Tuning a minibinder against a Trichoderma CCHC-type domain-containing protein

Target, a CCHC-type domain-containing protein from Trichoderma: MTTVLEMVDAIDTWFQSYKTTAFLVLSREYESLTLEGCTDVADYVEKLLTVRRKIEQLDESCKIGEAHFINKFLTGLGGNYEDFLVIFNMNHSLIPEYKDGKIIKRGVTLFEAVEAARLHESIHKSRQAKLGVISMRSRETCSNCHKPGHQQQGCWFLHPELRTEASKRRRRRMQTRMQTRAF

Starting binder, 94 residues: MKMSKKERKDLKAAFAIFAALFEDLPPDEAFEYFFELLKIMDPDEAMEFFRLLKKYLRALDNGDDDDDEEEKEELKGKLKKFWKKFQKRLKKRQ

Modelled complex:
Amino acid sequence: MTTVLEMVDAIDTWFQSYKTTAFLVLSREYESLTLEGCTDVADYVEKLLTVRRKIEQLDESCKIGEAHFINKFLTGLGGNYEDFLVIFNMNHSLIPEYKDGKIIKRGVTLFEAVEAARLHESIHKSRQAKLGVISMRSRETCSNCHKPGHQQQGCWFLHPELRTEASKRRRRRMQTRMQTRAF
Amino acid sequence: MKMSKKERKDLKAAFAIFAALFEDLPPDEAFEYFFELLKIMDPDEAMEFFRLLKKYLRALDNGDDDDDEEEKEELKGKLKKFWKKFQKRLKKRQ
Repeated sequence: MTTVLEMVDAIDTWFQSYKTTAFLVLSREYESLTLEGCTDVADYVEKLLTVRRKIEQLDESCKIGEAHFINKFLTGLGGNYEDFLVIFNMNHSLIPEYKDGKIIKRGVTLFEAVEAARLHESIHKSRQAKLGVISMRSRETCSNCHKPGHQQQGCWFLHPELRTEASKRRRRRMQTRMQTRAF
Repeated sequence: MKMSKKERKDLKAAFAIFAALFEDLPPDEAFEYFFELLKIMDPDEAMEFFRLLKKYLRALDNGDDDDDEEEKEELKGKLKKFWKKFQKRLKKRQ
């Protein structure tokens, strides 16, 4: 006859082993997440936050420091963000800066890092749309609309949300100037 | 995952009690079915499920206190919600 105490003990024993396995699997997922594997920066950070939460729920010792998390986010943006990272690191610090034992510059927040990356993404997507149109005209046609310059995933007839030029226009001028002013 | 014969027996007993809440889950098959559920749970779902299951088992052991009966019914409801959610996910995978 199995008692309630024995059942609870068996659950607890098994669950410790589960938590150890889950930590290893989730840690590999966390380390492997990059922007390249995601739709956009918002999707990337949402997936990172989700995996972070799952890791941190396993045990108190699994807490990920905020500076380490922001560093992981920035590192996973990839090679298209190298110029962005140079500028970002000139203007921000992942950890607080001190003079005479007092904070003179606070550490950057995740919100600030994400918003800066999303702004850079907006400019990059505008450049990709221009280059993609030229390239697709010369090489391939869309299987849906039969026009060159995009594949089916970029087809405006299938994806009307790609027609919104106003958001691109508001950002173009500002980003060009930031590239020359970020120090 | 390596389990002793005793650990396996005790887990089977726990899952049989959970299975008794449902007409459509045979107690003798419940343990193997829960391995399939664990493949589709994420860690926060698994932690919450086992927290609720342990609370329910302890409530059963504490006997006939009126406060325990209200707690038992609340816990049954929460466990049934988990079962329905996971049952839908398992059917999609078939």

The site was largely helical. Near the target's N-terminus, V4, M7, V8, I11, W14, F15 and Y18 formed a hydrophobic strip bordered by acidic E6 and D12, with target K54 and Q57 at one edge. The binder covered it mainly with helices 1 and 3. All structures and outcomes here were computed from models of the interface, not measured.

The first mutant combined M1K, E7Q and K9Q. Binder M1, in the opening loop, lay against target S17, while E7 and K9 in helix 1 only grazed the target. It ranked worse than the start. No reliable binding mode emerged, and the loss could not be assigned to any one swap.

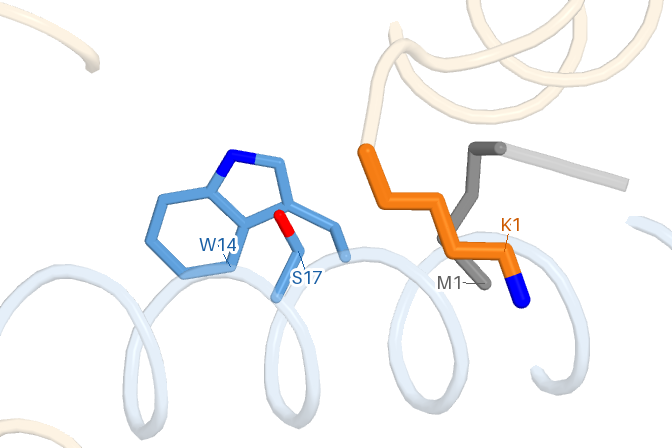
M1K beside target W14 and S17, with the old side chain gray, the new one orange and target residues blue. Only one of the repeated predictions is pictured each time, with dashes for its possible hydrogen bonds; the text counts only contacts that most of the models share.

A46F enlarged a helix 3 alanine that rested on target Y18. It was predicted to be severely damaging. The model could not place the binder with confidence, perhaps because a phenyl ring did not fit where a methyl group had.

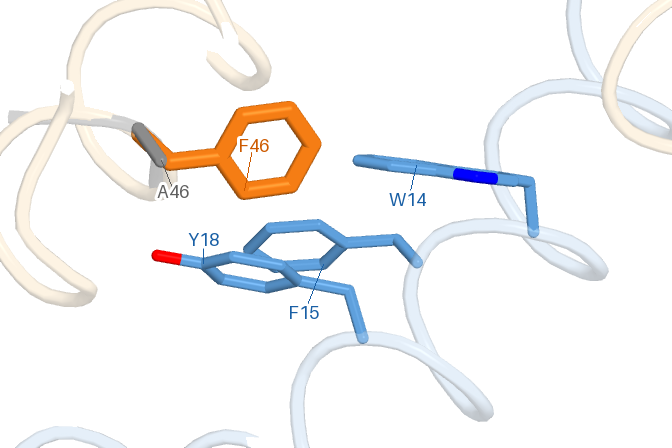
A46F overlaid on the earlier pose, with target W14, F15 and Y18.

L38V, D42E and M47K came together. Binder L38 in helix 2 touched target W14, loop residue D42 paired with target K54, and M47 in helix 3 met target F15 and Q57. Predicted binding was greatly reduced, with no dependable pose. Shortening the leucine or putting a charge beside F15 could each have been costly.

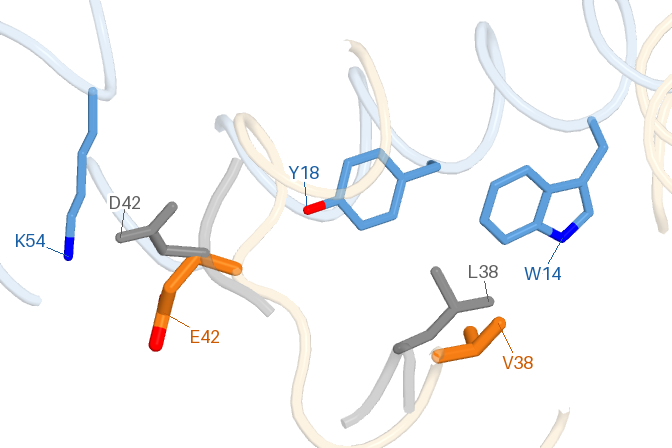
L38V and D42E overlaid on the earlier pose, with target W14, Y18 and K54.

R58D reversed the charge of a helix 3 arginine lying against target V8. The mutant ranked far worse, and its placement was uncertain. A short carboxylate probably made a poor neighbor for valine, especially on an already acidic helix.

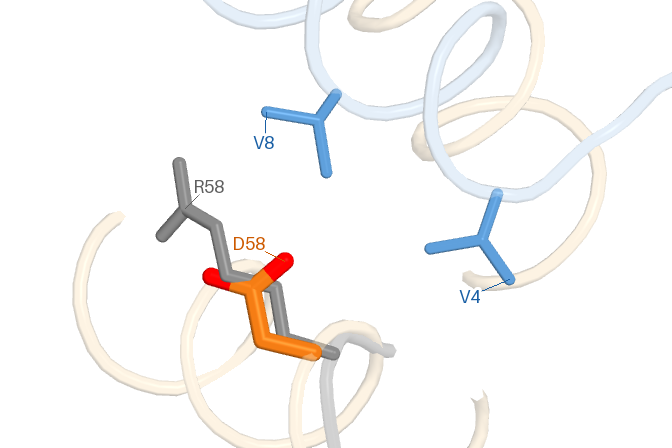
R58D overlaid on the earlier pose, with target V4 and V8.

The next mutant carried K6A, E7R and L57Q. Binder K6 formed a salt bridge with target E6, E7 brushed target A10 and T13, and L57 in helix 3 covered target M7. The set was predicted to be strongly deleterious and gave no trustworthy complex. Losing the charge pair or making a hydrophobic contact polar may have been responsible.

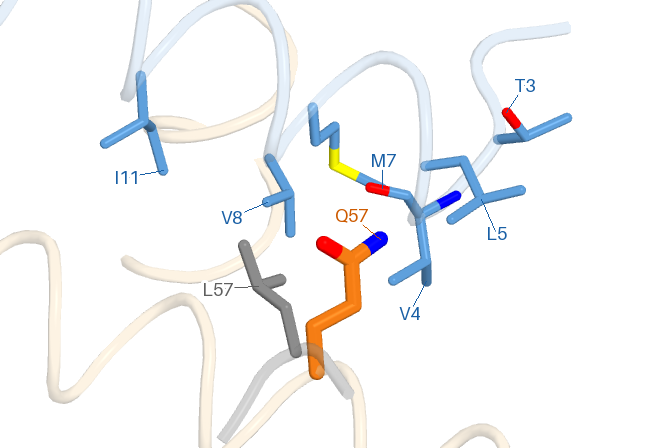
L57Q overlaid on the earlier pose, with target T3, V4, L5, M7, V8 and I11.

L53I altered only the branching of a helix 3 leucine that touched target I11. It ranked far worse, without a convincing pose. The position may have needed leucine's particular shape, and isoleucine is also somewhat less suited to helices.

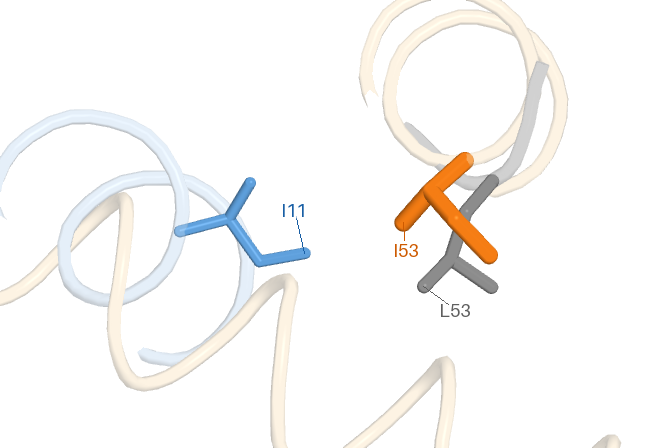
L53I overlaid on the earlier pose, with target I11.

F50Y added a hydroxyl to the helix 3 ring that sat among target I11, W14 and F15. Predicted binding was improved, and this became the working design. Binder Y50 no longer touched W14, but kept I11 and F15 and hydrogen-bonded to target D12. Tyrosine seemed to suit this boundary between hydrophobic and acidic surface.

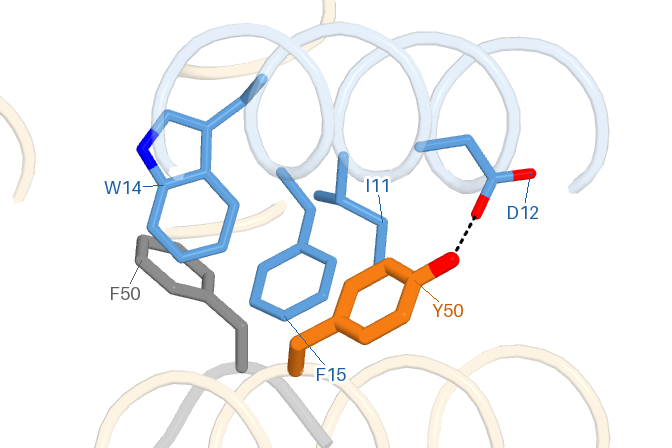
F50Y with target I11, D12, W14 and F15.

E7S, A13S and L53F followed. Binder E7 was peripheral, A13 in helix 1 met target T2 and M7, and L53 touched target I11. The mutant was predicted to be highly damaging and had no credible pose. This fitted a need for leucine at 53, although the serines could also have weakened helix 1.

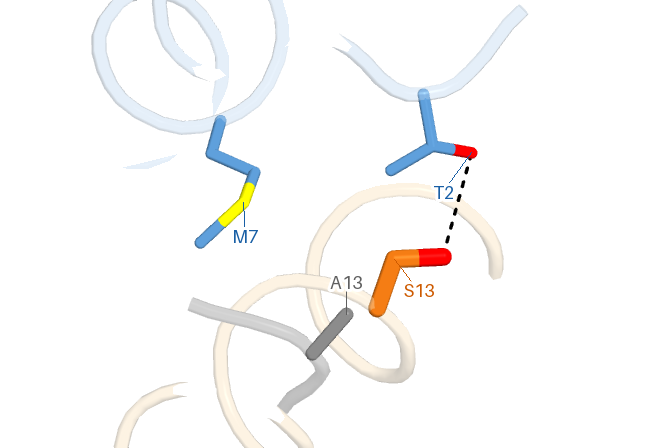
A13S with target T2 and M7.

L11A trimmed a helix 1 leucine nestled among target A10, I11 and W14. Predicted binding was sharply reduced, and the complex could not be modelled reliably. Alanine probably left a gap in the middle of the hydrophobic interface.

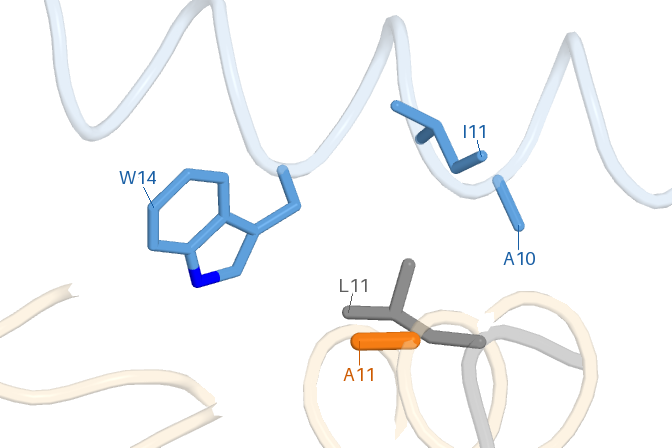
L11A with target A10, I11 and W14.

D10Y, M47L and K54R were then combined. Binder D10 hydrogen-bonded to target T2 but sat near the like charge of target E6. Binder M47 touched target F15, and binder K54 lay on target V8 and paired with D12. The mutant ranked better and became the working design. Binder Y10 lay across target T3, E6 and M7, hydrogen-bonding to E6, and L47 kept the F15 contact. Binder R54 retained V8 and the salt bridge and also reached target I11, while binder F49 now met target W14. Relief of repulsion or better packing might have helped, but no swap was isolated.

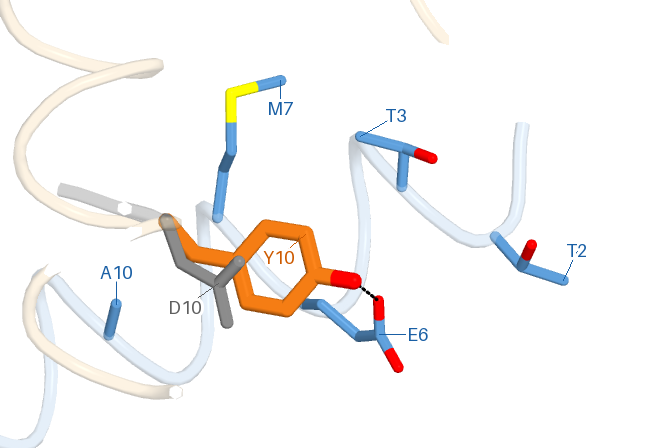
D10Y with target T2, T3, E6, M7 and A10.

R54V replaced the arginine that spanned target V8, I11 and D12. It was predicted to be deleterious. Valine reached only V8, suggesting that this position benefited from a long chain ending in a positive charge that could pair with D12.

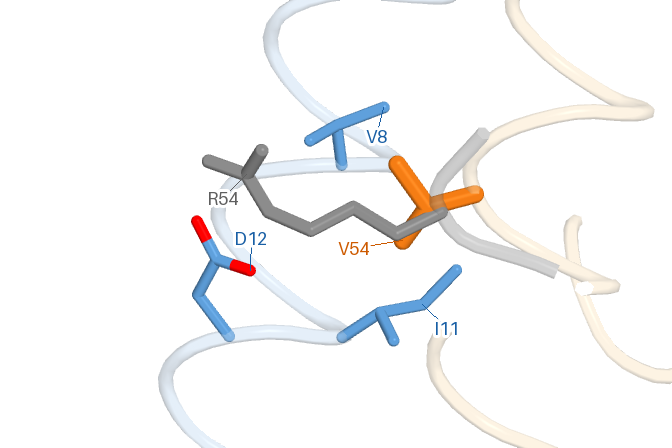
R54V with target V8, I11 and D12.

R58L changed an arginine that by now only skimmed target V8. The swap was predicted to be neutral and was not kept. Leucine settled against V8 without evident gain. Considering R58D too, the position appeared to accept a positive or hydrophobic side chain more readily than a short acid.

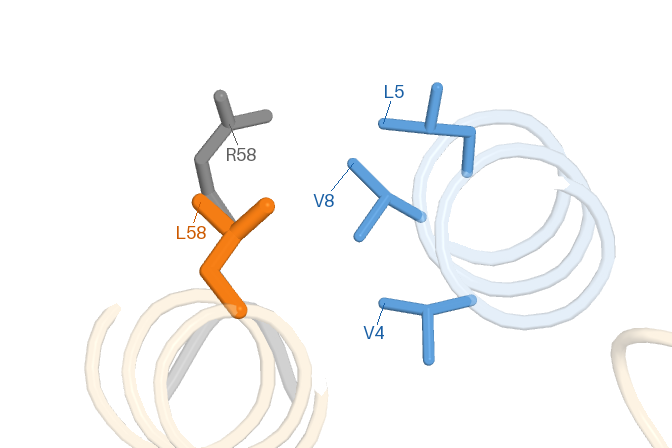
R58L with target V4, L5 and V8.

F49H swapped the helix 3 phenylalanine that touched target W14. It ranked far worse, leaving the pose unresolved. The smaller, more polar ring may have packed poorly against the tryptophan or within the binder itself.

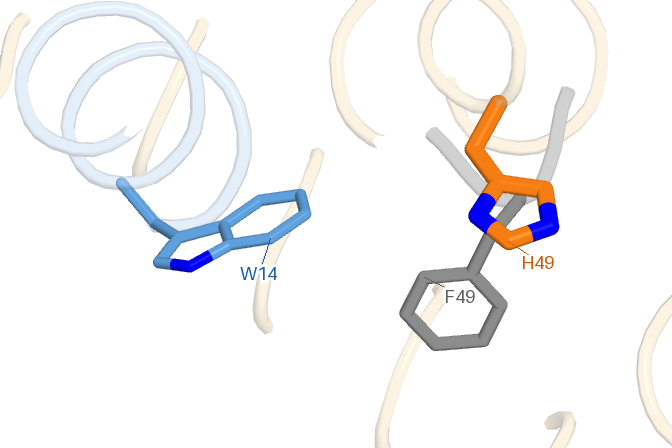
F49H overlaid on the earlier pose, with target W14.

M1S, A14M and I17V came next. Binder M1 made a backbone hydrogen bond to target S17, and A14 and I17 in helix 1 both rested on target M7. Predicted binding was greatly reduced. The binder shifted, with S1 making no stable contact, M14 meeting target A10 and I11, and V17 touching M7 and I11. Binder K6 and Y10 both lost their polar links to target E6. The bulkier methionine may have displaced helix 1, though it was not tested alone.

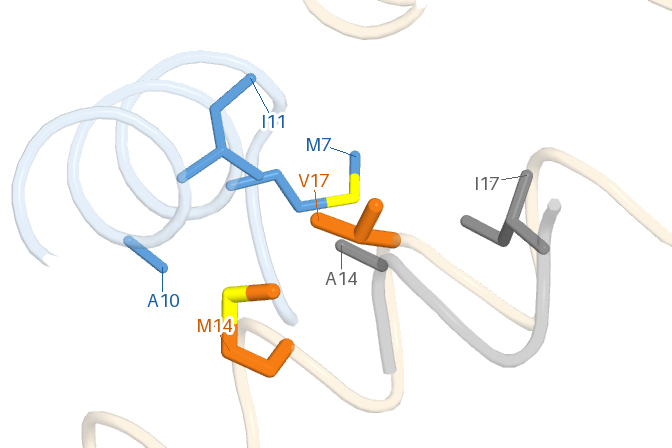
A14M and I17V with target M7, A10 and I11.

D44A removed a charge near the start of helix 3, where the aspartate leaned on target Q57. It was predicted to be advantageous and joined the working design. Binder A44 made a backbone hydrogen bond to Q57, which the smaller side chain may have made room for.

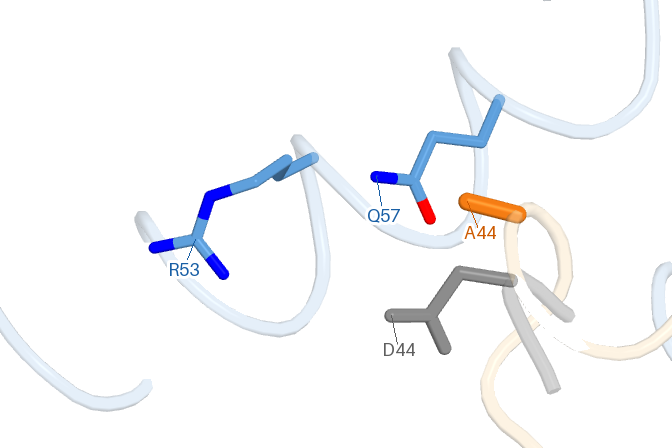
D44A with target R53 and Q57.

Y10E replaced the tyrosine that covered target T3, E6 and M7. Predicted binding was essentially unchanged, and the tyrosine stayed. Binder E10 touched target T2 and E6, bringing like charges together again, while binder A13 gained target T2 and F34 gained target W14. These contacts may have compensated, but the result cautioned against crediting Y10 alone for the earlier gain.

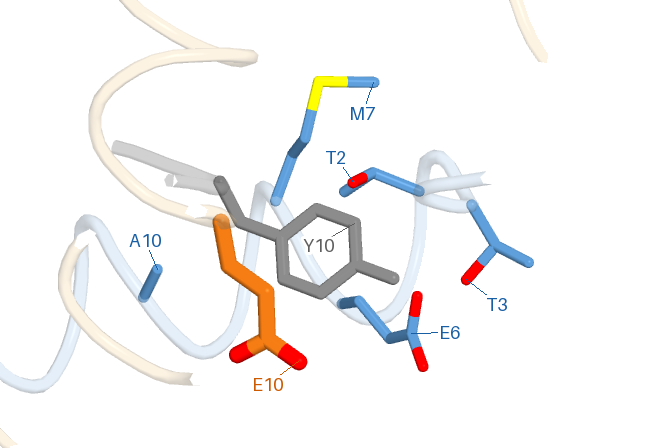
Y10E with target T2, T3, E6, M7 and A10.

F35K, R58L and F82L were made together. Binder F35 in helix 2 and F82 in helix 4 had no lasting target contact, and R58 grazed target V4, L5 and V8. The set was predicted to be beneficial and was kept. Binder K35 lay against target W14, L58 met target V8, and L82 still made no stable contact. Binder F31 and F34 closed on W14, with F34 also reaching target F15, although the D42 bridge to target K54 and the L47 contact with F15 were lost. Since R58L alone had been neutral, closer helix 2 packing was a plausible but unproven explanation.

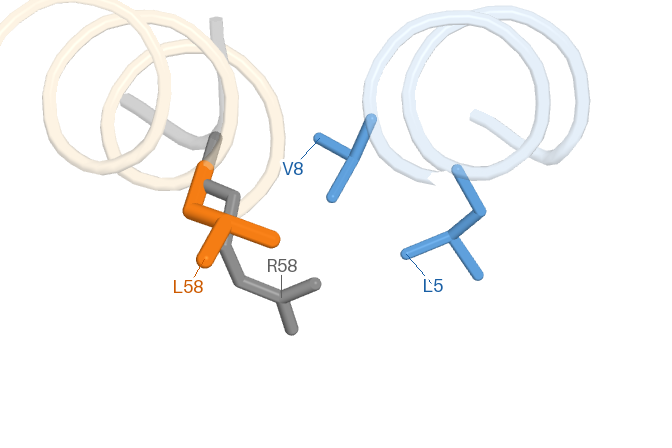
R58L with target L5 and V8.

That mutant was the best overall and ranked far better than the start, with a confidently predicted interface. It carried D10Y, F35K, D44A, M47L, F50Y, K54R, R58L and F82L.

Final binder: MKMSKKERKYLKAAFAIFAALFEDLPPDEAFEYFKELLKIMDPAEALEFYRLLRKYLLALDNGDDDDDEEEKEELKGKLKKLWKKFQKRLKKRQ

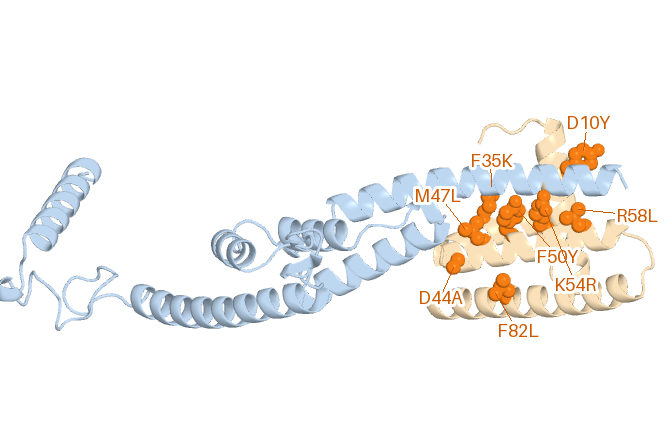
The final complex, with the target pale blue, the binder pale orange and side chains that differ from the start as orange spheres.

For this target, the predictions favored close-fitting hydrophobic cover of its helical strip. That meant binder L11 and L53 on target I11, and binder A13, A14, I17 and L57 around target M7. Helix 2 residues F31, F34, K35 and L38 gathered around target W14, and a small residue at binder 46 suited target Y18. Phenylalanine was preferred over histidine at binder 49.

At the edges, the predictions favored a tyrosine at binder 50 and a long basic residue at 54, both engaging target D12, and an alanine at 44 beside target Q57. Binder K6 paired with target E6, while positions 10 and 58 allowed some variety. The changes to avoid were bulk at 46, a shortened side chain at 11, a reshaped leucine at 53, valine at 54 and aspartate at 58. Bulk at 14 and polar residues at 47 or 57 were also suspect, though they appeared only alongside other swaps.